The starting design is a 69-residue minibinder that sits against the bacterial crossover junction endodeoxyribonuclease RuvC, pairing a short strand with a target strand and laying its first helix across a largely nonpolar helical surface. All structures and binding outcomes here are computational estimates, and none has been measured.

Target sequence: MKVMGIDPGFSRTGFGIISPEGVRFGVIKGGRGPKQERMMRICEELERIMKREKPDAIILEEFYYGKNARTLSVLSELKGAIIYLAGKRKIKVYEFPASEIKKGITGNGNASKEQVNRMVKELLHIEGNIPDDASDALASAYFFMVRNDMGD

Starting design: SAFRKPADGEDFTVYSLGLRHAELLEAELEARERAARASGREPSAKARRETRGVRRLRDFLRRQLAANQ

Computed backbone of the complex, before any changes:
Amino acid sequence: MKVMGIDPGFSRTGFGIISPEGVRFGVIKGGRGPKQERMMRICEELERIMKREKPDAIILEEFYYGKNARTLSVLSELKGAIIYLAGKRKIKVYEFPASEIKKGITGNGNASKEQVNRMVKELLHIEGNIPDDASDALASAYFFMVRNDMGD
Amino acid sequence: SAFRKPADGEDFTVYSLGLRHAELLEAELEARERAARASGREPSAKARRETRGVRRLRDFLRRQLAANQ
């Protein structure tokens, strides 16, 4: 089974893919310019990845209260575009609260990005630095993998 | 983008990753318990339940992997 996590952001979007063939991860930069152009760049690259990798599932974090309304609105637009791209390819999208993913990965629902990053690197035997956006994406992919296959 | 291919003898199945994960969590929880005792405190009932839960998962996964050998 191949699972793809995505950590959306208009400046940087992280992705992470776990499969029997290995682990792929990276950051897509939105670049400069108007929001529309940044969305196009991110979505074009995500679609190229979806076409190439053909994941069985895509995992997103649920947004939760505590962020301001403008931030939630902006990220919701990008998440909606990702859901659309996945739907065109008949890839099912699953969403989980960030605190559930953090607790599943580190044992602490309030874990820092650094704690999540370190655990992901140790779990997947990744050497060198990994951007936080990519490690967050890998964490969500792994969380779904365990939850789906173990039936918990 | 980066790609990490499995090394010889390495396994990215859910059971193998899950066992490695449970062992990492167990070590983390045990370190927290040692730190609490070093400061003169006992782990809470919730912390003890979490540690027991992780150990049960570890033992389950060890049995699953052994049965597949």

Binder Ala2 and Arg4 form backbone hydrogen bonds with target Phe25 and Val23, respectively. In the binder's first helix, Val14, Leu17, His21 and Leu24 cover a patch that includes target Met119, Leu123, Tyr142 and Val146. Each candidate is made from, and compared with, the best design so far, called the baseline.

The first candidate combines Lys5→Pro and Ala47→Glu, and predicted affinity falls sharply. Binder Lys5 only grazes target Glu21, Ala47 has no stable contact, and the candidate cannot be placed reliably. Proline may distort the backbone just after the paired strand, although its effect is not isolated.

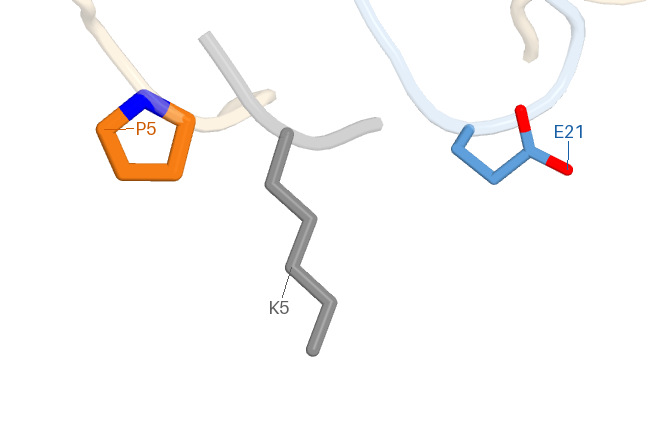
Lys5→Pro beside target Glu21, with the old side chain in gray, the new one in orange and target residues in blue. Dashes in these pictures mark polar contacts in a single prediction; the text follows the consensus of the predictions, so the two can differ.

With Phe12→Leu and Thr13→Ser, the design is much less likely to bind, by the model. Binder Phe12 rests on target Gly22 and Val23, while its loop neighbor Thr13 has no steady partner. Trimming both may loosen the loop, and no dependable binding arrangement emerges.

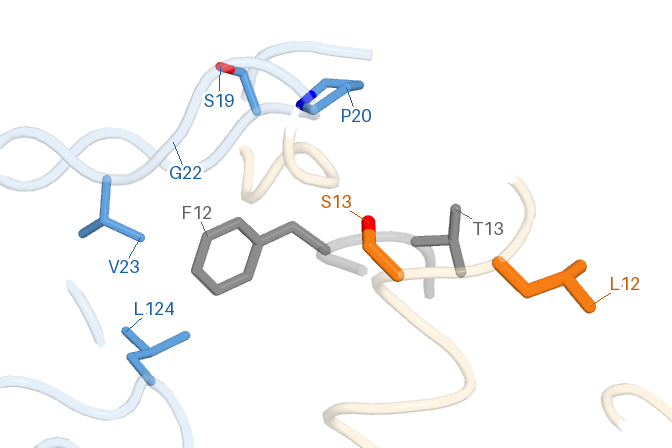
Phe12→Leu and Thr13→Ser overlaid on the baseline pose, near target Gly22, Val23 and Leu124.

Gly18→Val lowers predicted affinity greatly. Binder Gly18, in the first helix, lies just within reach of target Tyr142 and Met150. A branched side chain may be hard to accommodate in this baseline, but the candidate's placement is too uncertain to show a clash.

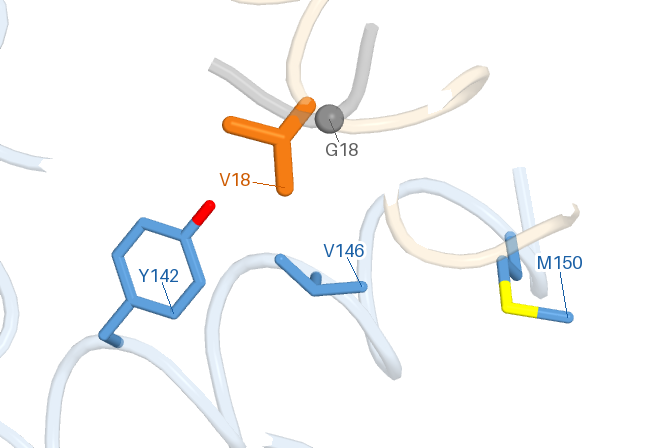
Gly18→Val with target Tyr142, Val146 and Met150.

When Phe12→Leu is made alone, predicted affinity decreases. The aromatic ring that meets target Gly22 and Val23 is gone, and leucine's contacts cannot be assigned with confidence. The smaller side chain may cover this surface less well in the starting design.

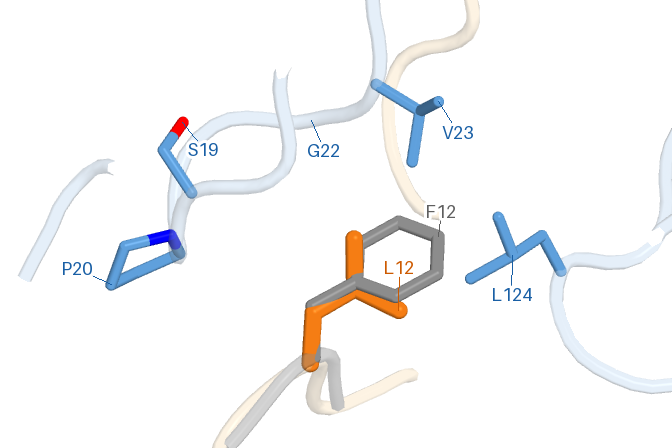
Phe12→Leu near target Pro20, Gly22, Val23 and Leu124.

Ala47→Glu and Phe60→Lys are made together, and predicted affinity rises. Neither position, both in the binder's second helix, touches the target steadily before or after. Elsewhere, binder His21 and Leu25 gain contact with target Met119, while binder Arg4 loses target Ile126. The charged side chains may suit solvent exposure and help the helices settle, but direct contacts do not explain the gain. Both replacements enter the baseline.

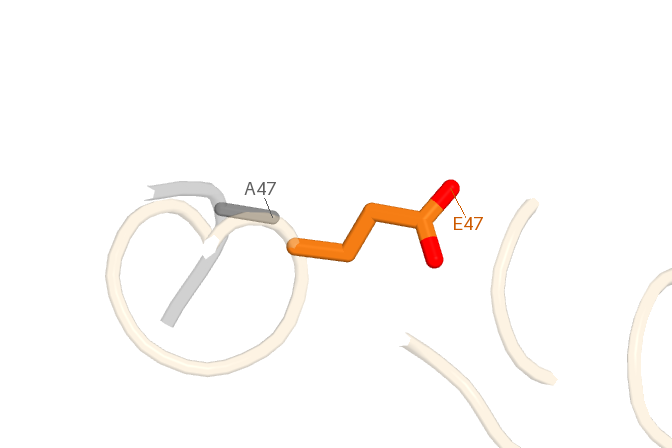
Ala47→Glu, with no target residue close enough to be drawn.

Pro6→Met with Leu17→Val brings a large fall in predicted affinity. In the baseline, binder Pro6 lies against target Glu21 and Gly22, and binder Leu17 against target Leu124 and Tyr142. The candidate finds no reliable position. Methionine makes the loop less rigid, and valine is shorter and less suited to a helix than leucine, so either could be responsible.

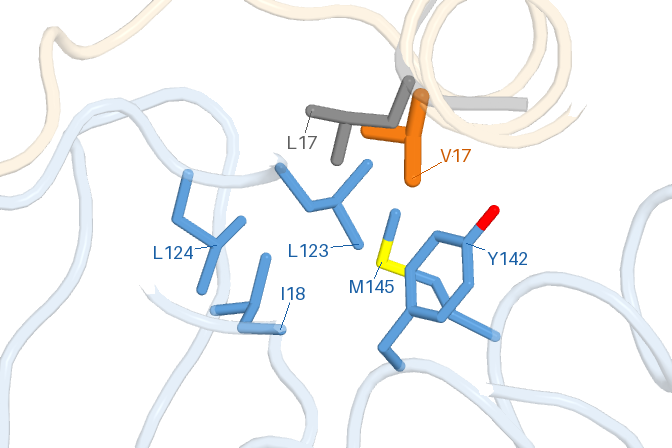
Leu17→Val overlaid on the baseline pose, among target Leu123, Leu124, Tyr142 and Met145.

After His21→Met, predicted affinity decreases steeply. Binder His21 nestles among target Ile105, Met119, Leu123 and Tyr142, hydrogen bonding to the Ile105 backbone and to Tyr142. Methionine offers nonpolar bulk but cannot reproduce those bonds, which may be why no well-defined complex is predicted.

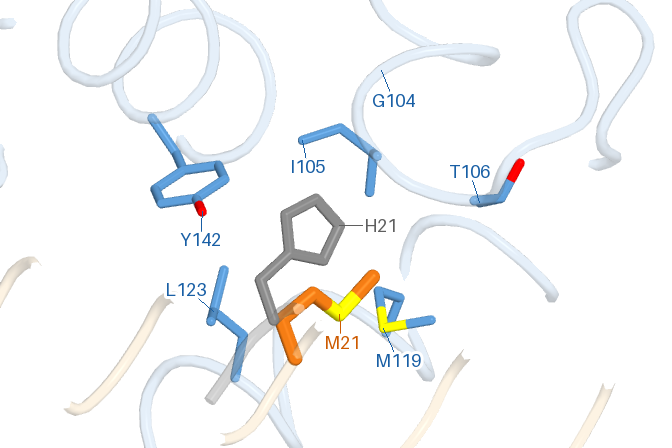
His21→Met overlaid on the baseline pose, with target Ile105, Met119, Leu123 and Tyr142.

The Arg4→Tyr candidate is less likely to bind, by the model. The strand's backbone bond to target Val23 survives, but arginine's hydrogen bonds to the backbone of target Leu124 and His125 are lost. Tyrosine instead meets target Phe25, Ile126 and Glu127 and bonds to the Glu127 backbone. Binder His21 and Leu25 also lose target Met119, and binder Pro6 loses target Gly22, so the new contacts apparently fail to compensate.

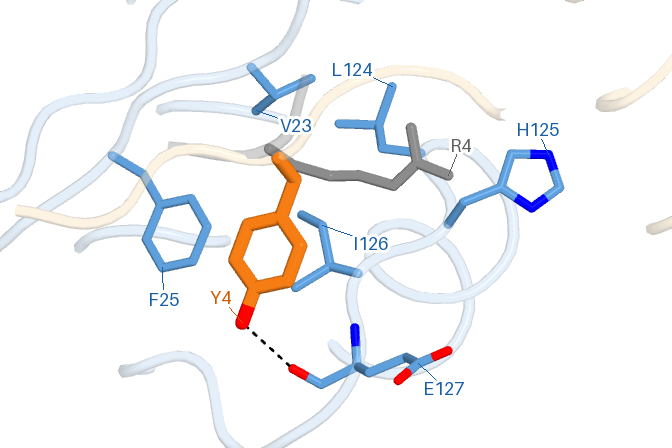
Arg4→Tyr with target Val23, Phe25 and Leu124 through Glu127.

Pro6→Asn makes predicted affinity fall a long way. Proline's fit against target Glu21 and Gly22 gives way to an uncertain placement of the binder. Together with the earlier methionine candidate, this suggests that the ring's rigidity helps to shape the loop.

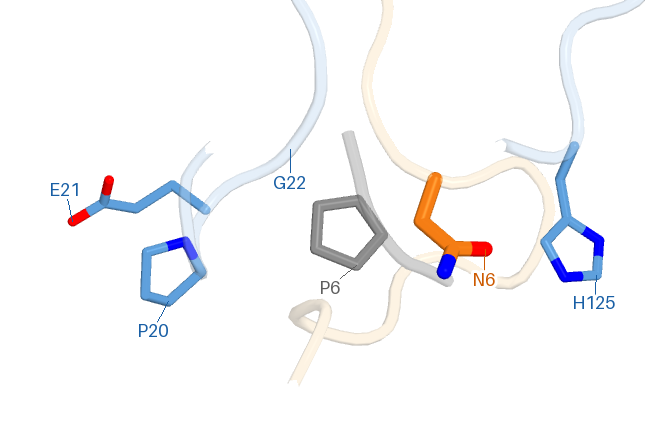
Pro6→Asn near target Pro20, Glu21, Gly22 and His125.

Phe12→Leu and Gly18→Val are next combined, and predicted affinity increases. Binder Phe12 touches target Val23 and Leu124 in this baseline, whereas Leu12 rests on target Gly22. Binder Val18 reaches target Val146, where glycine only brushed target Tyr142. Meanwhile, binder Val14 loses target Val146 and binder Leu17 loses target Leu124. Each replacement was unfavorable alone, so the smaller loop residue may allow an adjustment that accommodates valine. However, the single replacements were tested without binder Glu47 and Lys60, which could also matter. The pair is carried forward.

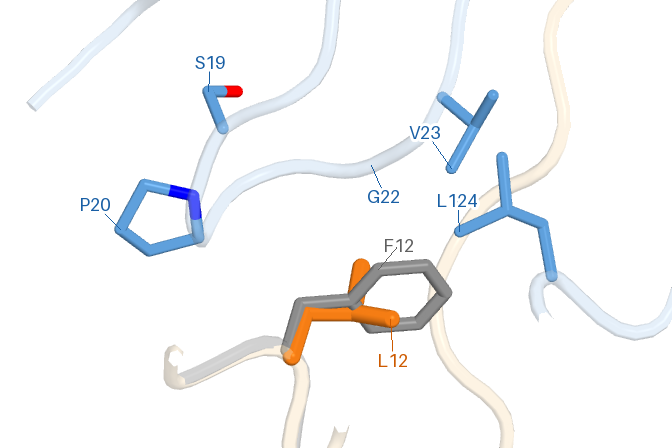
Phe12→Leu alongside target Ser19, Pro20, Gly22, Val23 and Leu124.

With Leu17→Ile and Leu24→His, predicted affinity falls markedly. Binder Leu17 contacts target Tyr142, and binder Leu24 lies over target Met119, Glu122 and Leu123. The candidate yields no trustworthy arrangement. Different branching at one site or greater polarity at the other could disturb this mostly nonpolar face.

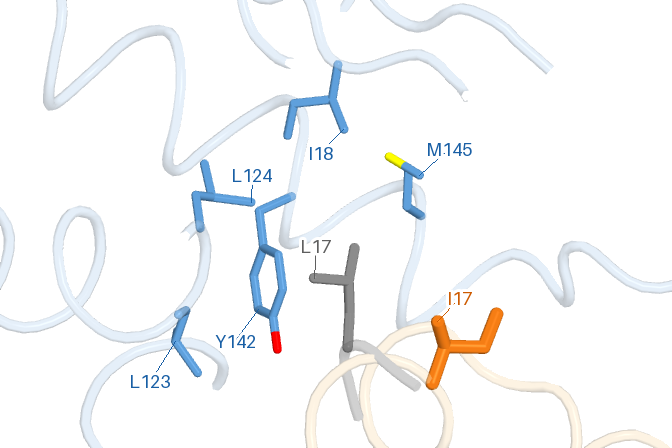
Leu17→Ile among target Leu123, Leu124, Tyr142 and Met145.

Arg4→Phe decreases predicted affinity. Like tyrosine, phenylalanine keeps the backbone bond to target Val23 and lies against target Phe25, Ile126 and Glu127. It gives up arginine's bond to the target Leu124 backbone and its contact with target His125, although binder Leu12 gains target Pro20. Both aromatic results suggest that arginine's hydrogen bonding is worth more here than ring packing.

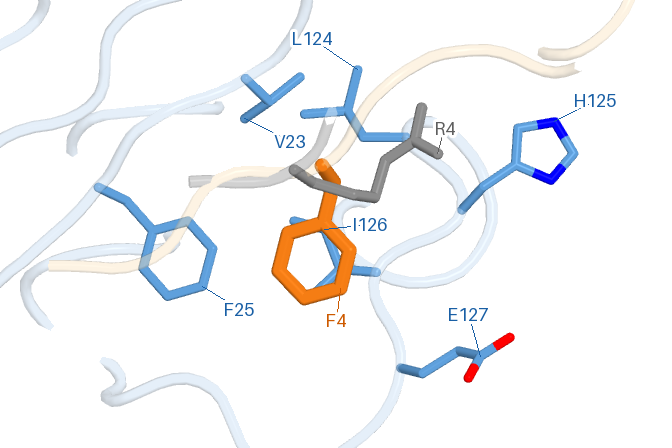
Arg4→Phe with target Phe25, Leu124, His125, Ile126 and Glu127.

The candidate carrying Phe3→Asn and Lys5→Arg is far less likely to bind, by the model. Binder Phe3 spans target Glu21 through Arg24, whereas binder Lys5 hardly reaches target Glu21. The new contacts cannot be established. Losing the broad aromatic surface is a plausible cause, but the replacements are not tested separately.

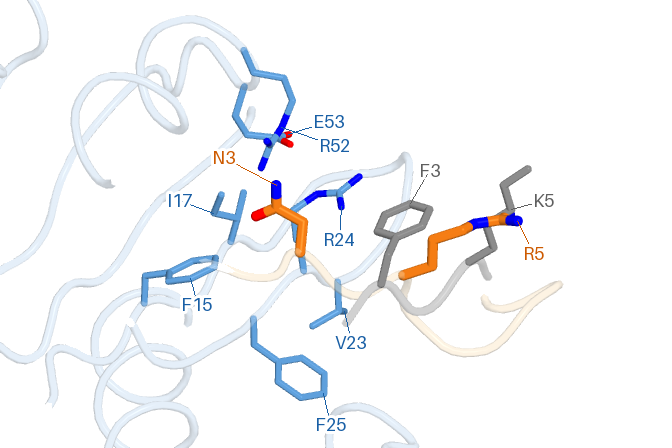
Phe3→Asn and Lys5→Arg overlaid on the baseline pose, near target Phe15, Val23, Arg24 and Phe25.

His21→Ser produces a large decrease in predicted affinity, leaving the binder without a settled position. Serine can form hydrogen bonds but is probably too short to bridge target Ile105 and Tyr142 or to reach target Met119 and Leu123. Read with the methionine result, this implies that the site needs both bulk and well-placed polar atoms.

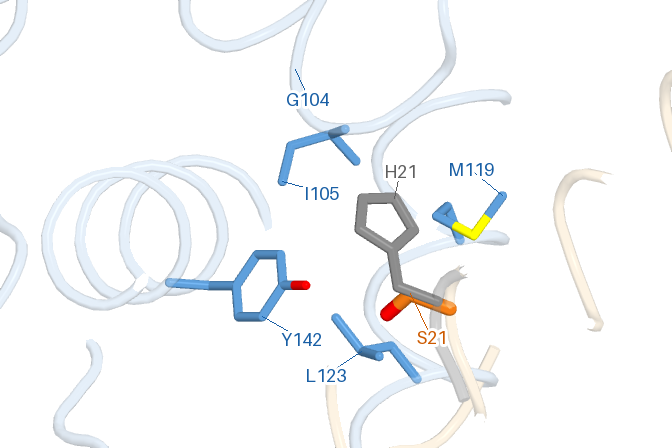
His21→Ser with target Ile105, Met119, Leu123 and Tyr142.

With Arg37→Ala, predicted affinity rises sharply. Neither side chain has a steady target contact, so the effect appears indirect. Binder Leu17 regains target Leu124, binder Glu50 gains contact and a backbone hydrogen bond with target Asn108, and binder Leu25 loses target Thr106 and Met119. Alanine may stabilize the first helix or alter how the helices meet, but the contacts leave the size of the gain unexplained. Ala37 joins the baseline.

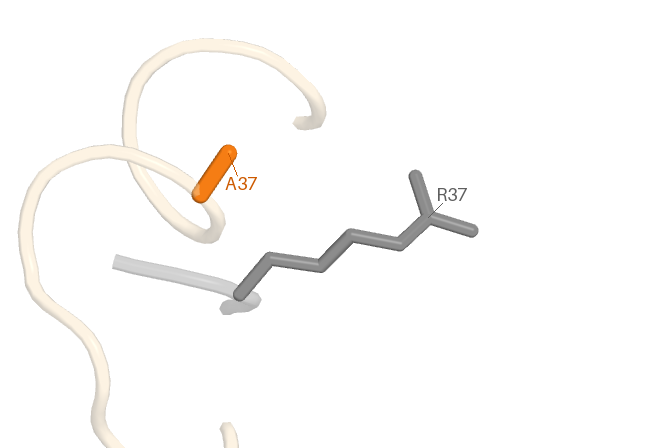
Arg37→Ala, with no target residue near enough to appear.

Ser1→Trp with Glu50→Gln decreases predicted affinity greatly. Binder Ser1 only skims the target around Phe15 and Phe25, whereas Trp1 lies on target Val146 in a shifted pose. Binder Gln50 bonds to the target Gly107 backbone in place of the Asn108 contacts. Binder Ala2 loses its pairing with target Phe25, and binder Phe3 and Arg4 move toward target Met150. Displacement of the strand probably accounts for the loss, though neither replacement can be singled out.

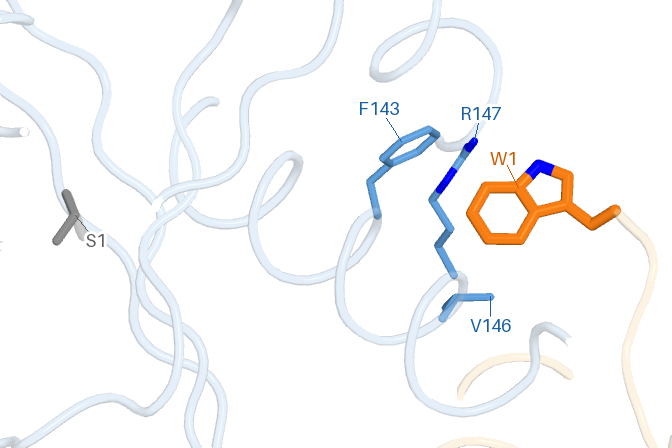
Ser1→Trp with the baseline binder overlaid on the new pose, near target Phe143, Val146 and Arg147.

The best design overall carries Phe12→Leu, Gly18→Val, Arg37→Ala, Ala47→Glu and Phe60→Lys. Its predicted affinity is far above that of the start, and its interface is modelled with confidence.

Final design: SAFRKPADGEDLTVYSLVLRHAELLEAELEARERAAAASGREPSAKERRETRGVRRLRDKLRRQLAANQ

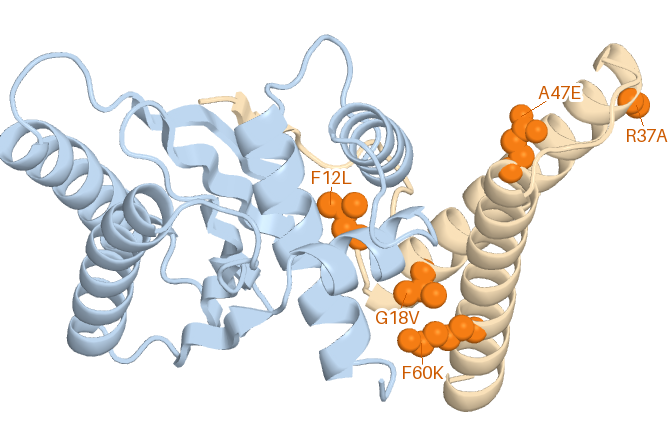
The final complex, with the target in pale blue, the binder in pale orange and the side chains that differ from the start as orange spheres.

Against RuvC, the predictions favor a binder strand paired with target Val23 and Phe25, supported by an aromatic residue at binder position 3, a hydrogen-bonding arginine at 4 and a rigid proline at 6. On the first helix, they favor His21 bridging target Ile105 and Tyr142, flanked by nonpolar binder Val14, Leu17 and Leu24, with binder Arg20 bonding to target Leu123 and His125. Binder Leu12 and Val18 are favored only as a pair, tested with Glu47 and Lys60 present. In the final model, binder Leu57 covers target Gly104 through Gly107, and binder Glu28 and Lys60 form salt bridges with target Arg118 and Asp152, respectively, although these contacts are not tested individually. Positions away from the interface also count, as binder Ala37 shows. The predictions disfavor aromatic residues at binder position 4, replacements of Pro6 or His21, and changes that draw the strand away from its partner.